# Side-chain requirements for a minibinder against a cyanobacterial DNA mismatch repair protein

A surface that mixes exposed backbone groups, hydrophobic side chains and charges requires a binder to bury nonpolar area without stranding polar atoms. A site of this kind on a DNA mismatch repair protein from Cyanobacteriota was the target of a 64-residue helical minibinder. All complexes were modeled, and all binding outcomes were predicted rather than measured.

Target sequence: MSEINIGDYLAHPLVRYRNHLEFNGYHVEEEEELLLCRHSRKHGLIVKHVPNRGVLIRILYSCNLNVNRPNLLEYVNELNLLFMFMKAYIDNSASNLYMETFCEGEYDRTNFSIVLDNVDYDMEMFINHHQTRECLL

Starting binder: RFKDSQHALQLMYKAERLARKMKKGGDTPEARKKLKKLLKELEKYHGNPEVKKFVKKMKKFLKQ

Folding the sequences together gives this model.
Amino acid sequence: MSEINIGDYLAHPLVRYRNHLEFNGYHVEEEEELLLCRHSRKHGLIVKHVPNRGVLIRILYSCNLNVNRPNLLEYVNELNLLFMFMKAYIDNSASNLYMETFCEGEYDRTNFSIVLDNVDYDMEMFINHHQTRECLL
Amino acid sequence: RFKDSQHALQLMYKAERLARKMKKGGDTPEARKKLKKLLKELEKYHGNPEVKKFVKKMKKFLKQ
């Protein structure tokens, strides 16, 4: 990984998304076909490359296993009622809450900025929901 | 506090993907070292029961 490979430094499929996220204050770790993103003030992100389609933006939290599955599913339904842009679901074991949206097409700075703003909008609904502190760890 | 939970989940996600590659013929000394490093970082989050279970599972995997 040296300057002699300048053309190759763009080999990671998500390099433009990484640069955009870093400009917006995220600490980004590159993995094969995805970005693991953390931020000092707000939620972290996973950005997953979907070849020839775009990127999936995903946010994960651990569920509180002391809350039974019907109550967790009711909470998820309420999140989906509030979300304008993302969908929410839990896995079969109810271990994790998934919240995600898809950014279709090739990287575009303006469009990706809008998508990130839309995620931030829904995350305000999530963090302020009265059941969030009970249902998540 | 939700940030700590997210970071732990991201590390588990990374570790799970690495373990899958190791099971599919990518079990090298370098991969084992990387997985051990991820598990060491995950132990900072031992207050999360899911993390404790995950670390225990991965350590068992590494012993074979």

Each mutant was made from, and compared with, the best design so far, termed the reference.

## The middle of helix 1 and its surroundings

Mutation of binder glutamine 10 to serine compromised predicted affinity. Gln10 had hydrogen-bonded to the backbone of target Cys37 and Leu45, whereas the mutant could not be placed reliably. Serine was probably too short to span that gap.

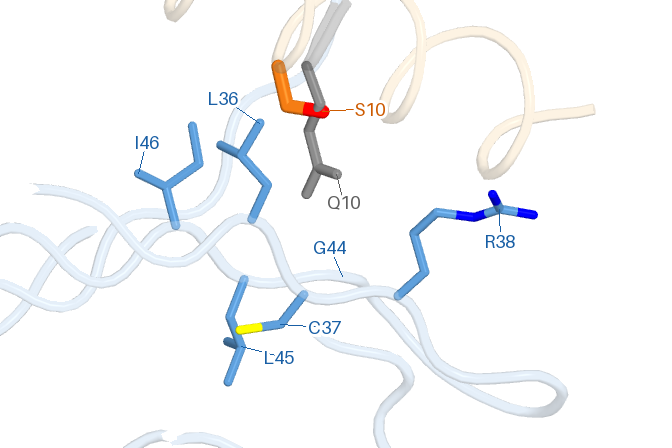
Glutamine 10 to serine near target Cys37 and Leu45, with the old side chain gray, the new one orange and target residues blue. These views use one predicted model apiece and draw its polar contacts as dashes; only those that persist from model to model count as bonds in the text.

With proline 49 changed to glutamine, modeled association was on par with the reference. Pro49, in binder helix 3, had only grazed target Leu137, and glutamine found no lasting partner.

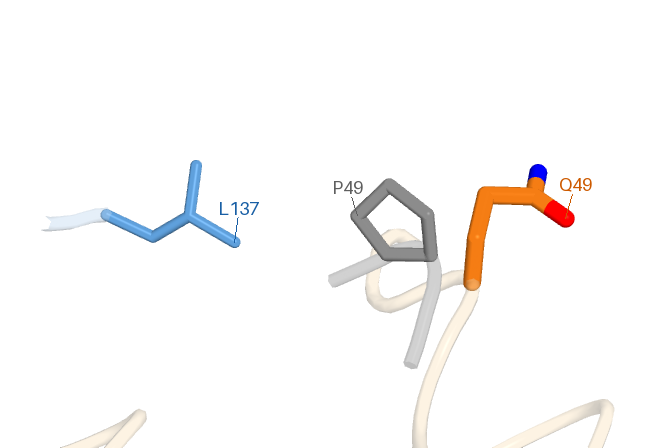
Proline 49 to glutamine, with target Leu137.

Changing glutamine 6 to asparagine increased predicted binding, and this mutant became the reference. Binder Asn6 kept the hydrogen bonds to the backbone of target Gly44 and Leu60 and still lay against Tyr61. The shorter amide may have seated the helix more closely, since binder Ser5 gained packing against target Ser62.

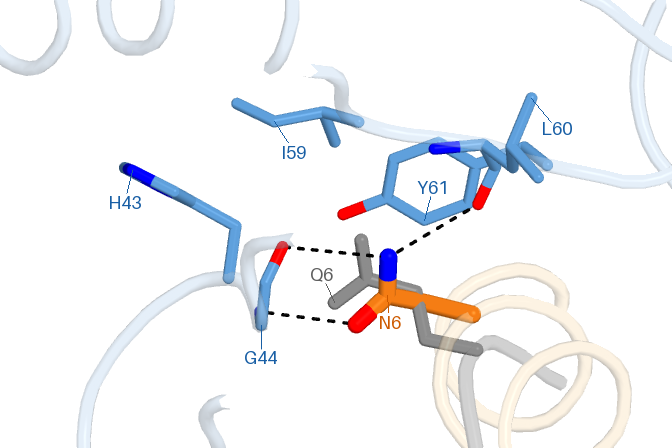
Glutamine 6 to asparagine, with target Gly44, Leu60 and Tyr61.

Mutating glutamine 10 to tyrosine was expected to make binding far weaker. No dependable binding mode emerged, suggesting that a rigid ring fitted poorly where a flexible amide had reached the target backbone.

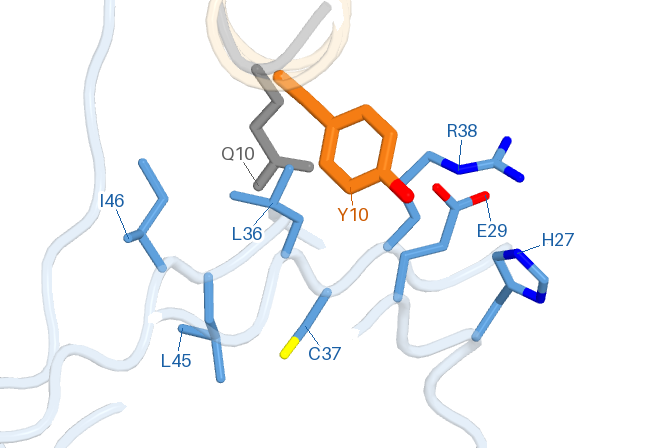
Glutamine 10 to tyrosine, with target Cys37, Leu45 and Ile46.

The mutant combining phenylalanine 2 to histidine, asparagine 6 to leucine and proline 49 to isoleucine was predicted to bind far less tightly, and its placement was uncertain. Leucine could not reproduce the side-chain hydrogen bonds of binder Asn6, and histidine offered less nonpolar surface to target Tyr61 and Leu136, but no single cause was isolated.

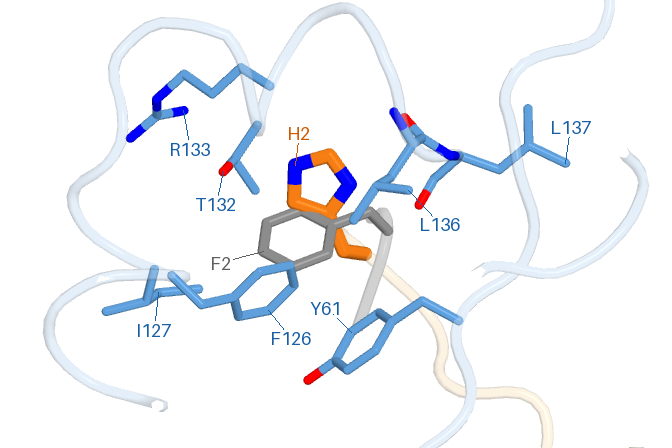
Phenylalanine 2 to histidine, with target Tyr61, Thr132 and Leu136.

Leucine 9 to alanine gave a far better predicted binder and was carried forward. Binder Ala9 still rested on target Leu60 and Tyr61 but no longer reached Asn96. Hydrogen bonds appeared between the backbones of binder Ser5 and target Ser62, and between binder Tyr13 and target Arg58. Removing bulk plausibly let the helix settle against the target strand.

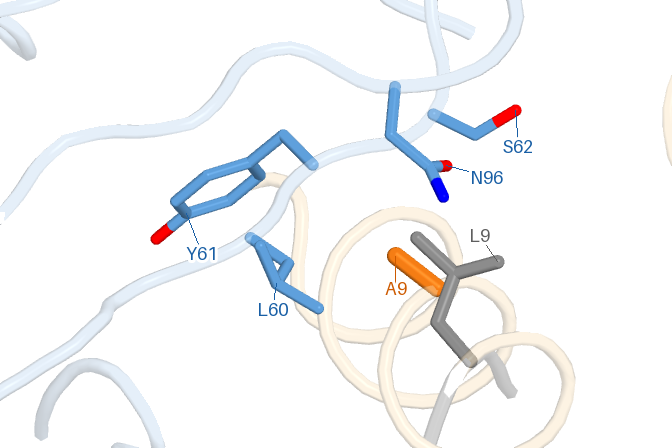
Leucine 9 to alanine, with target Leu60, Tyr61 and Asn96.

## The two ends of helix 1 and the interface rim

Phenylalanine 2 to leucine left computed affinity essentially unaltered and was not retained. Both side chains contacted target Tyr61 and Thr132, and leucine also met Leu136 and Leu137, so an aromatic ring appeared dispensable.

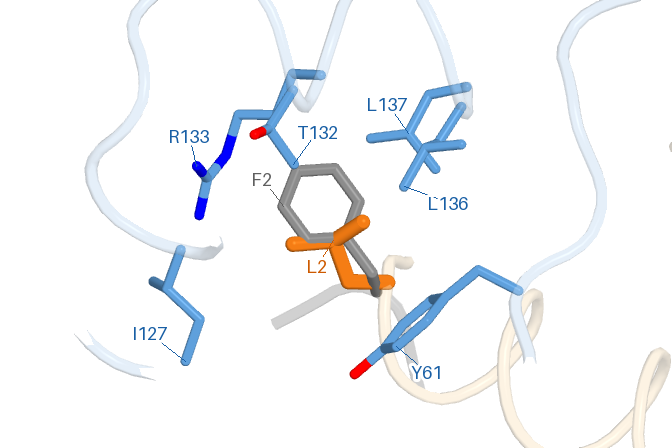
Phenylalanine 2 to leucine, with target Tyr61, Thr132 and Leu136.

For the binder carrying phenylalanine 2 to leucine, serine 5 to asparagine and lysine 14 to histidine, predicted association was favored, making it the reference. Binder Asn5 packed against target Tyr61 and Ser62 and hydrogen-bonded to the backbone of Ser62 and Leu137. At binder position 14, salt bridges to target Glu29 and Glu31 gave way to a hydrogen bond with Glu31. Because Leu2 alone had been neutral, the gain probably involved Asn5, His14 or both.

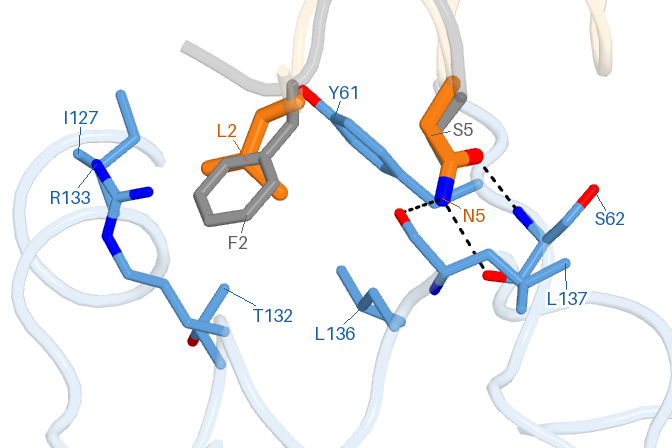
Serine 5 to asparagine and phenylalanine 2 to leucine, with target Tyr61, Ser62 and Leu137.

Arginine 20 to aspartate, asparagine 48 to methionine and lysine 53 to glutamate together produced no appreciable change in modeled binding. Binder positions 20 and 53 lacked persistent target partners before and after, and position 48 remained marginal.

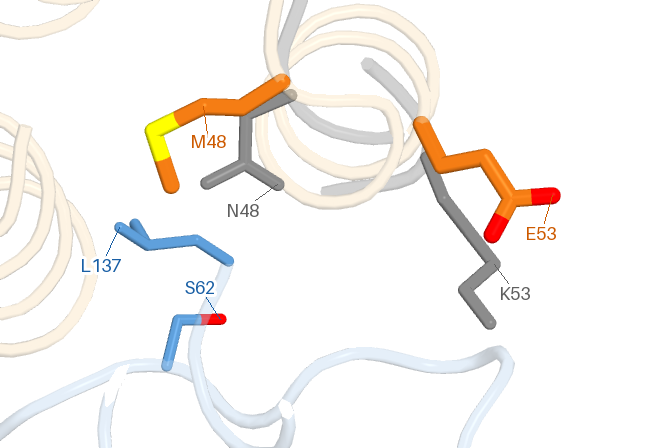
Asparagine 48 to methionine and lysine 53 to glutamate, with target Ser62 and Leu137.

Combining leucine 2 to threonine, tyrosine 13 to tryptophan and arginine 17 to phenylalanine was expected to weaken binding greatly. Binder Tyr13 had nestled among target Leu34, Ile46 and Leu60, and binder Arg17 had bonded to the backbone of target Glu32. Crowding at position 13 or lost contacts at 2 and 17 were plausible, but no reliable complex was obtained to distinguish them.

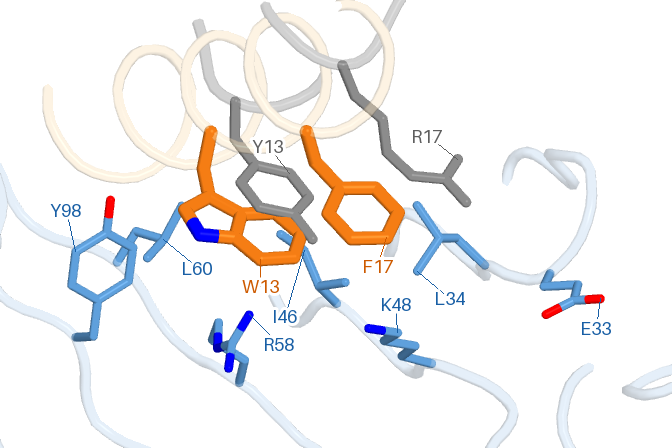
Tyrosine 13 to tryptophan and arginine 17 to phenylalanine, with target Leu34, Ile46 and Leu60.

The arginine 1 to tryptophan mutant was predicted to bind less tightly. Binder Arg1 had no stable partner, whereas tryptophan lay against target Arg133, Leu136 and Leu137. Binder Leu2 lost its contact with target Leu136, so the ring may have competed with its neighbor.

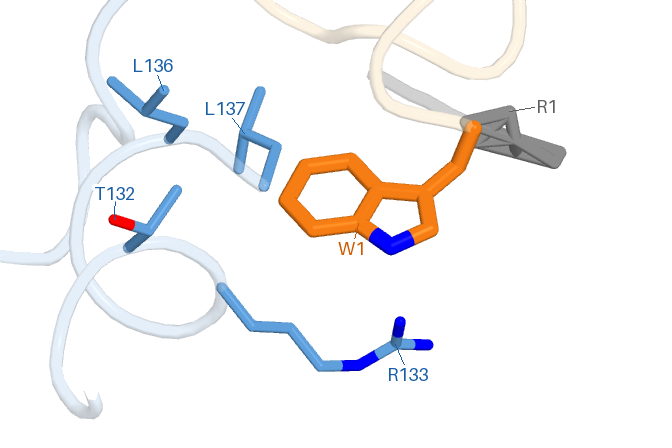
Arginine 1 to tryptophan, with target Arg133, Leu136 and Leu137.

Arginine 1 to glutamine, leucine 2 to aspartate and lysine 21 to asparagine jointly gave a worse predicted binder. Asp2 gave up most of the binder's packing at that position, as expected of a carboxylate facing a largely nonpolar patch. The salt bridge from binder Lys21 to target Glu32 also disappeared, and either loss could have contributed.

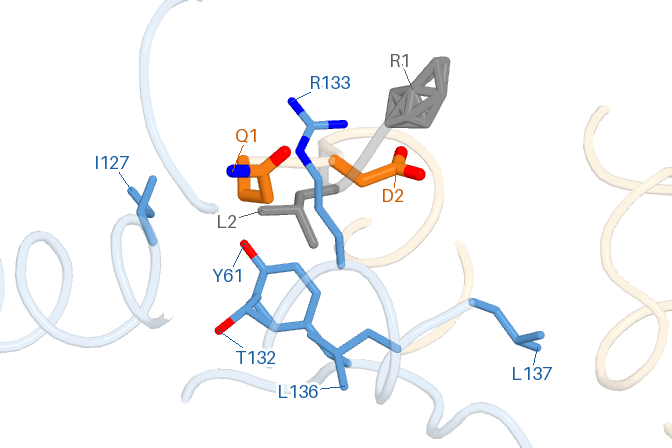
Leucine 2 to aspartate and arginine 1 to glutamine, with target Tyr61, Arg133 and Leu136.

## Around target Arg38 and Ser62

Computed affinity was compromised by the combination of asparagine 5 to serine, glutamine 10 to leucine and valine 51 to alanine. Binder Ser5 kept only the hydrogen bond to the backbone of target Ser62. Binder Leu10 packed against target Leu36, Arg38 and Ile46 but could not bond to Cys37, and binder position 51 remained disengaged. The added packing apparently failed to offset the losses.

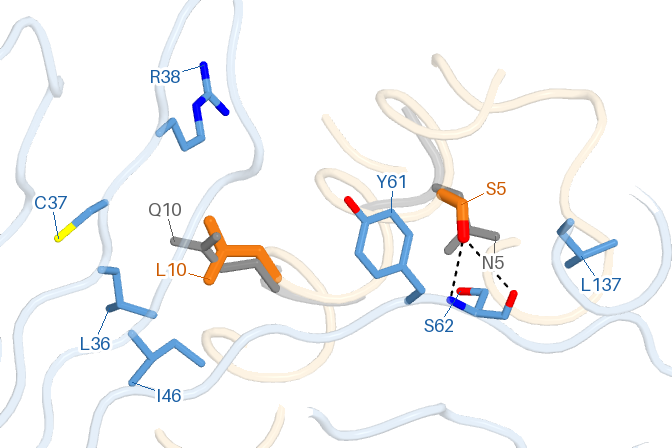
Glutamine 10 to leucine and asparagine 5 to serine, with target Cys37, Arg38 and Ser62.

With histidine 7 changed to lysine, predicted association matched the reference. Packing against target Arg38 persisted, but a hydrogen bond gave way to adjacent positive charges. A restored bond from binder Gln10 to the backbone of target Leu45 may have compensated.

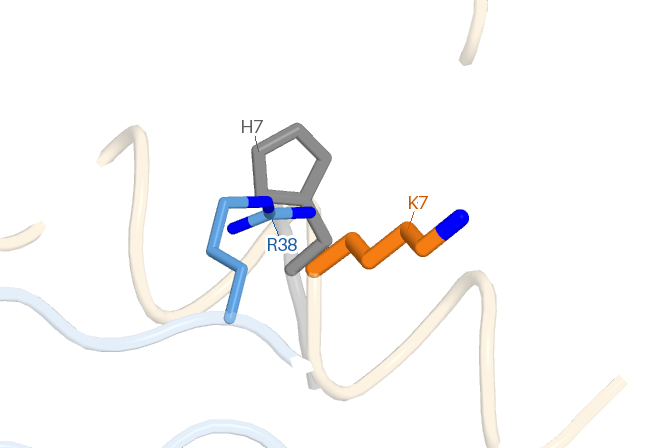
Histidine 7 to lysine, with target Arg38.

Asparagine 5 to leucine, lysine 21 to valine and glutamate 50 to arginine together decreased modeled binding. Binder Leu5 lay against target Tyr61, Leu136 and Leu137, and binder Arg50 against target Ser62, Leu65 and Ser95. These contacts seemingly did not replace the hydrogen bonds of binder Asn5 and the salt bridge of Lys21.

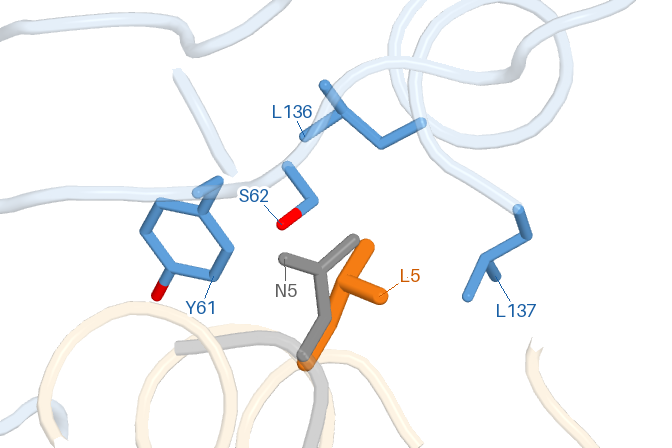
Asparagine 5 to leucine, with target Tyr61, Ser62, Leu136 and Leu137.

Introducing methionine 12 to arginine, arginine 17 to tyrosine and glutamate 50 to glutamine was expected to tighten binding, and all three entered the reference. Where binder Met12 had only brushed target Ser62, arginine hydrogen-bonded to Ser62 and Asn96. Binder Tyr17 kept the contacts with target Glu32 and Leu34 and added packing against Glu31. Binder Gln50 left target Leu137 to bond with the Cys63 backbone and rest on Leu65. The individual contributions were not separated.

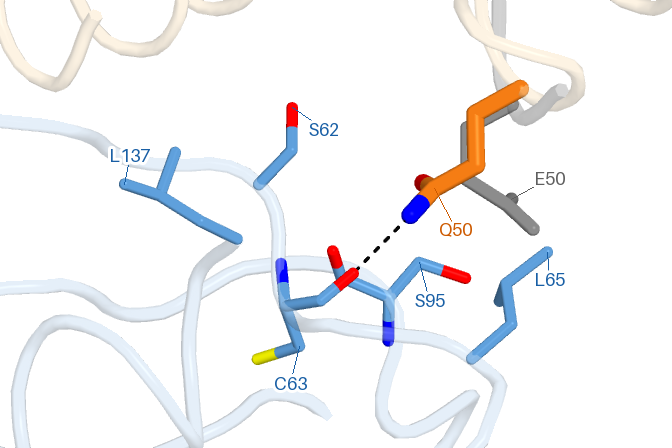
Glutamate 50 to glutamine, with target Cys63, Leu65 and Leu137.

The mutant with histidine 7 to glutamate, lysine 37 to arginine and lysine 63 to alanine was predicted to bind about as tightly as the reference and was not retained. Salt bridges joined binder Glu7 to target Arg38 and binder Arg37 to target Glu29, while binder position 63 remained unengaged. The contacts did not explain the lack of benefit.

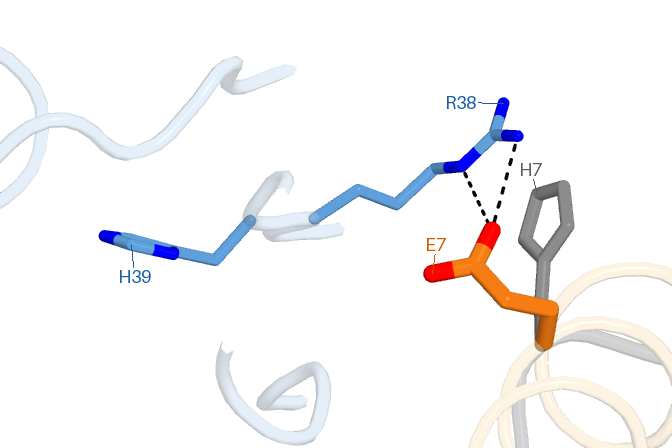
Histidine 7 to glutamate, with target Arg38 and His39.

## The interface as a whole

The best design differed from the start by Leu2, Asn5, Asn6, Ala9, Arg12, His14, Tyr17 and Gln50. Its predicted binding was far better, and its interface was modeled with confidence.

Final binder: RLKDNNHAAQLRYHAEYLARKMKKGGDTPEARKKLKKLLKELEKYHGNPQVKKFVKKMKKFLKQ

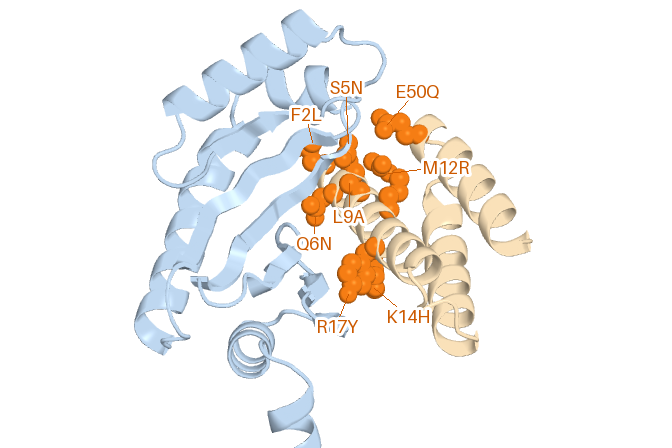
The final complex, with the target pale blue, the binder pale orange and side chains that differ from the start as orange spheres.

The predictions favored an interface carried by binder helix 1, with amides at positions 5, 6 and 10 bonding to exposed target backbone. Size mattered: asparagine surpassed glutamine at 6, glutamine surpassed serine and tyrosine at 10, and alanine far surpassed leucine at 9. Position 2 suited a hydrophobic residue, either leucine or phenylalanine.

With support only from combined mutations, the models also favored Asn5, Tyr13 on the target's hydrophobic strand residues, His14, Tyr17 and Lys21 along its acidic edge, and Arg12 and Gln50 as further hydrogen-bonding partners. They disfavored tryptophan at position 1, as well as combinations that made position 2 polar or replaced the helix 1 amides with leucine. Extra salt bridges from binder positions 7 and 37 brought no predicted advantage.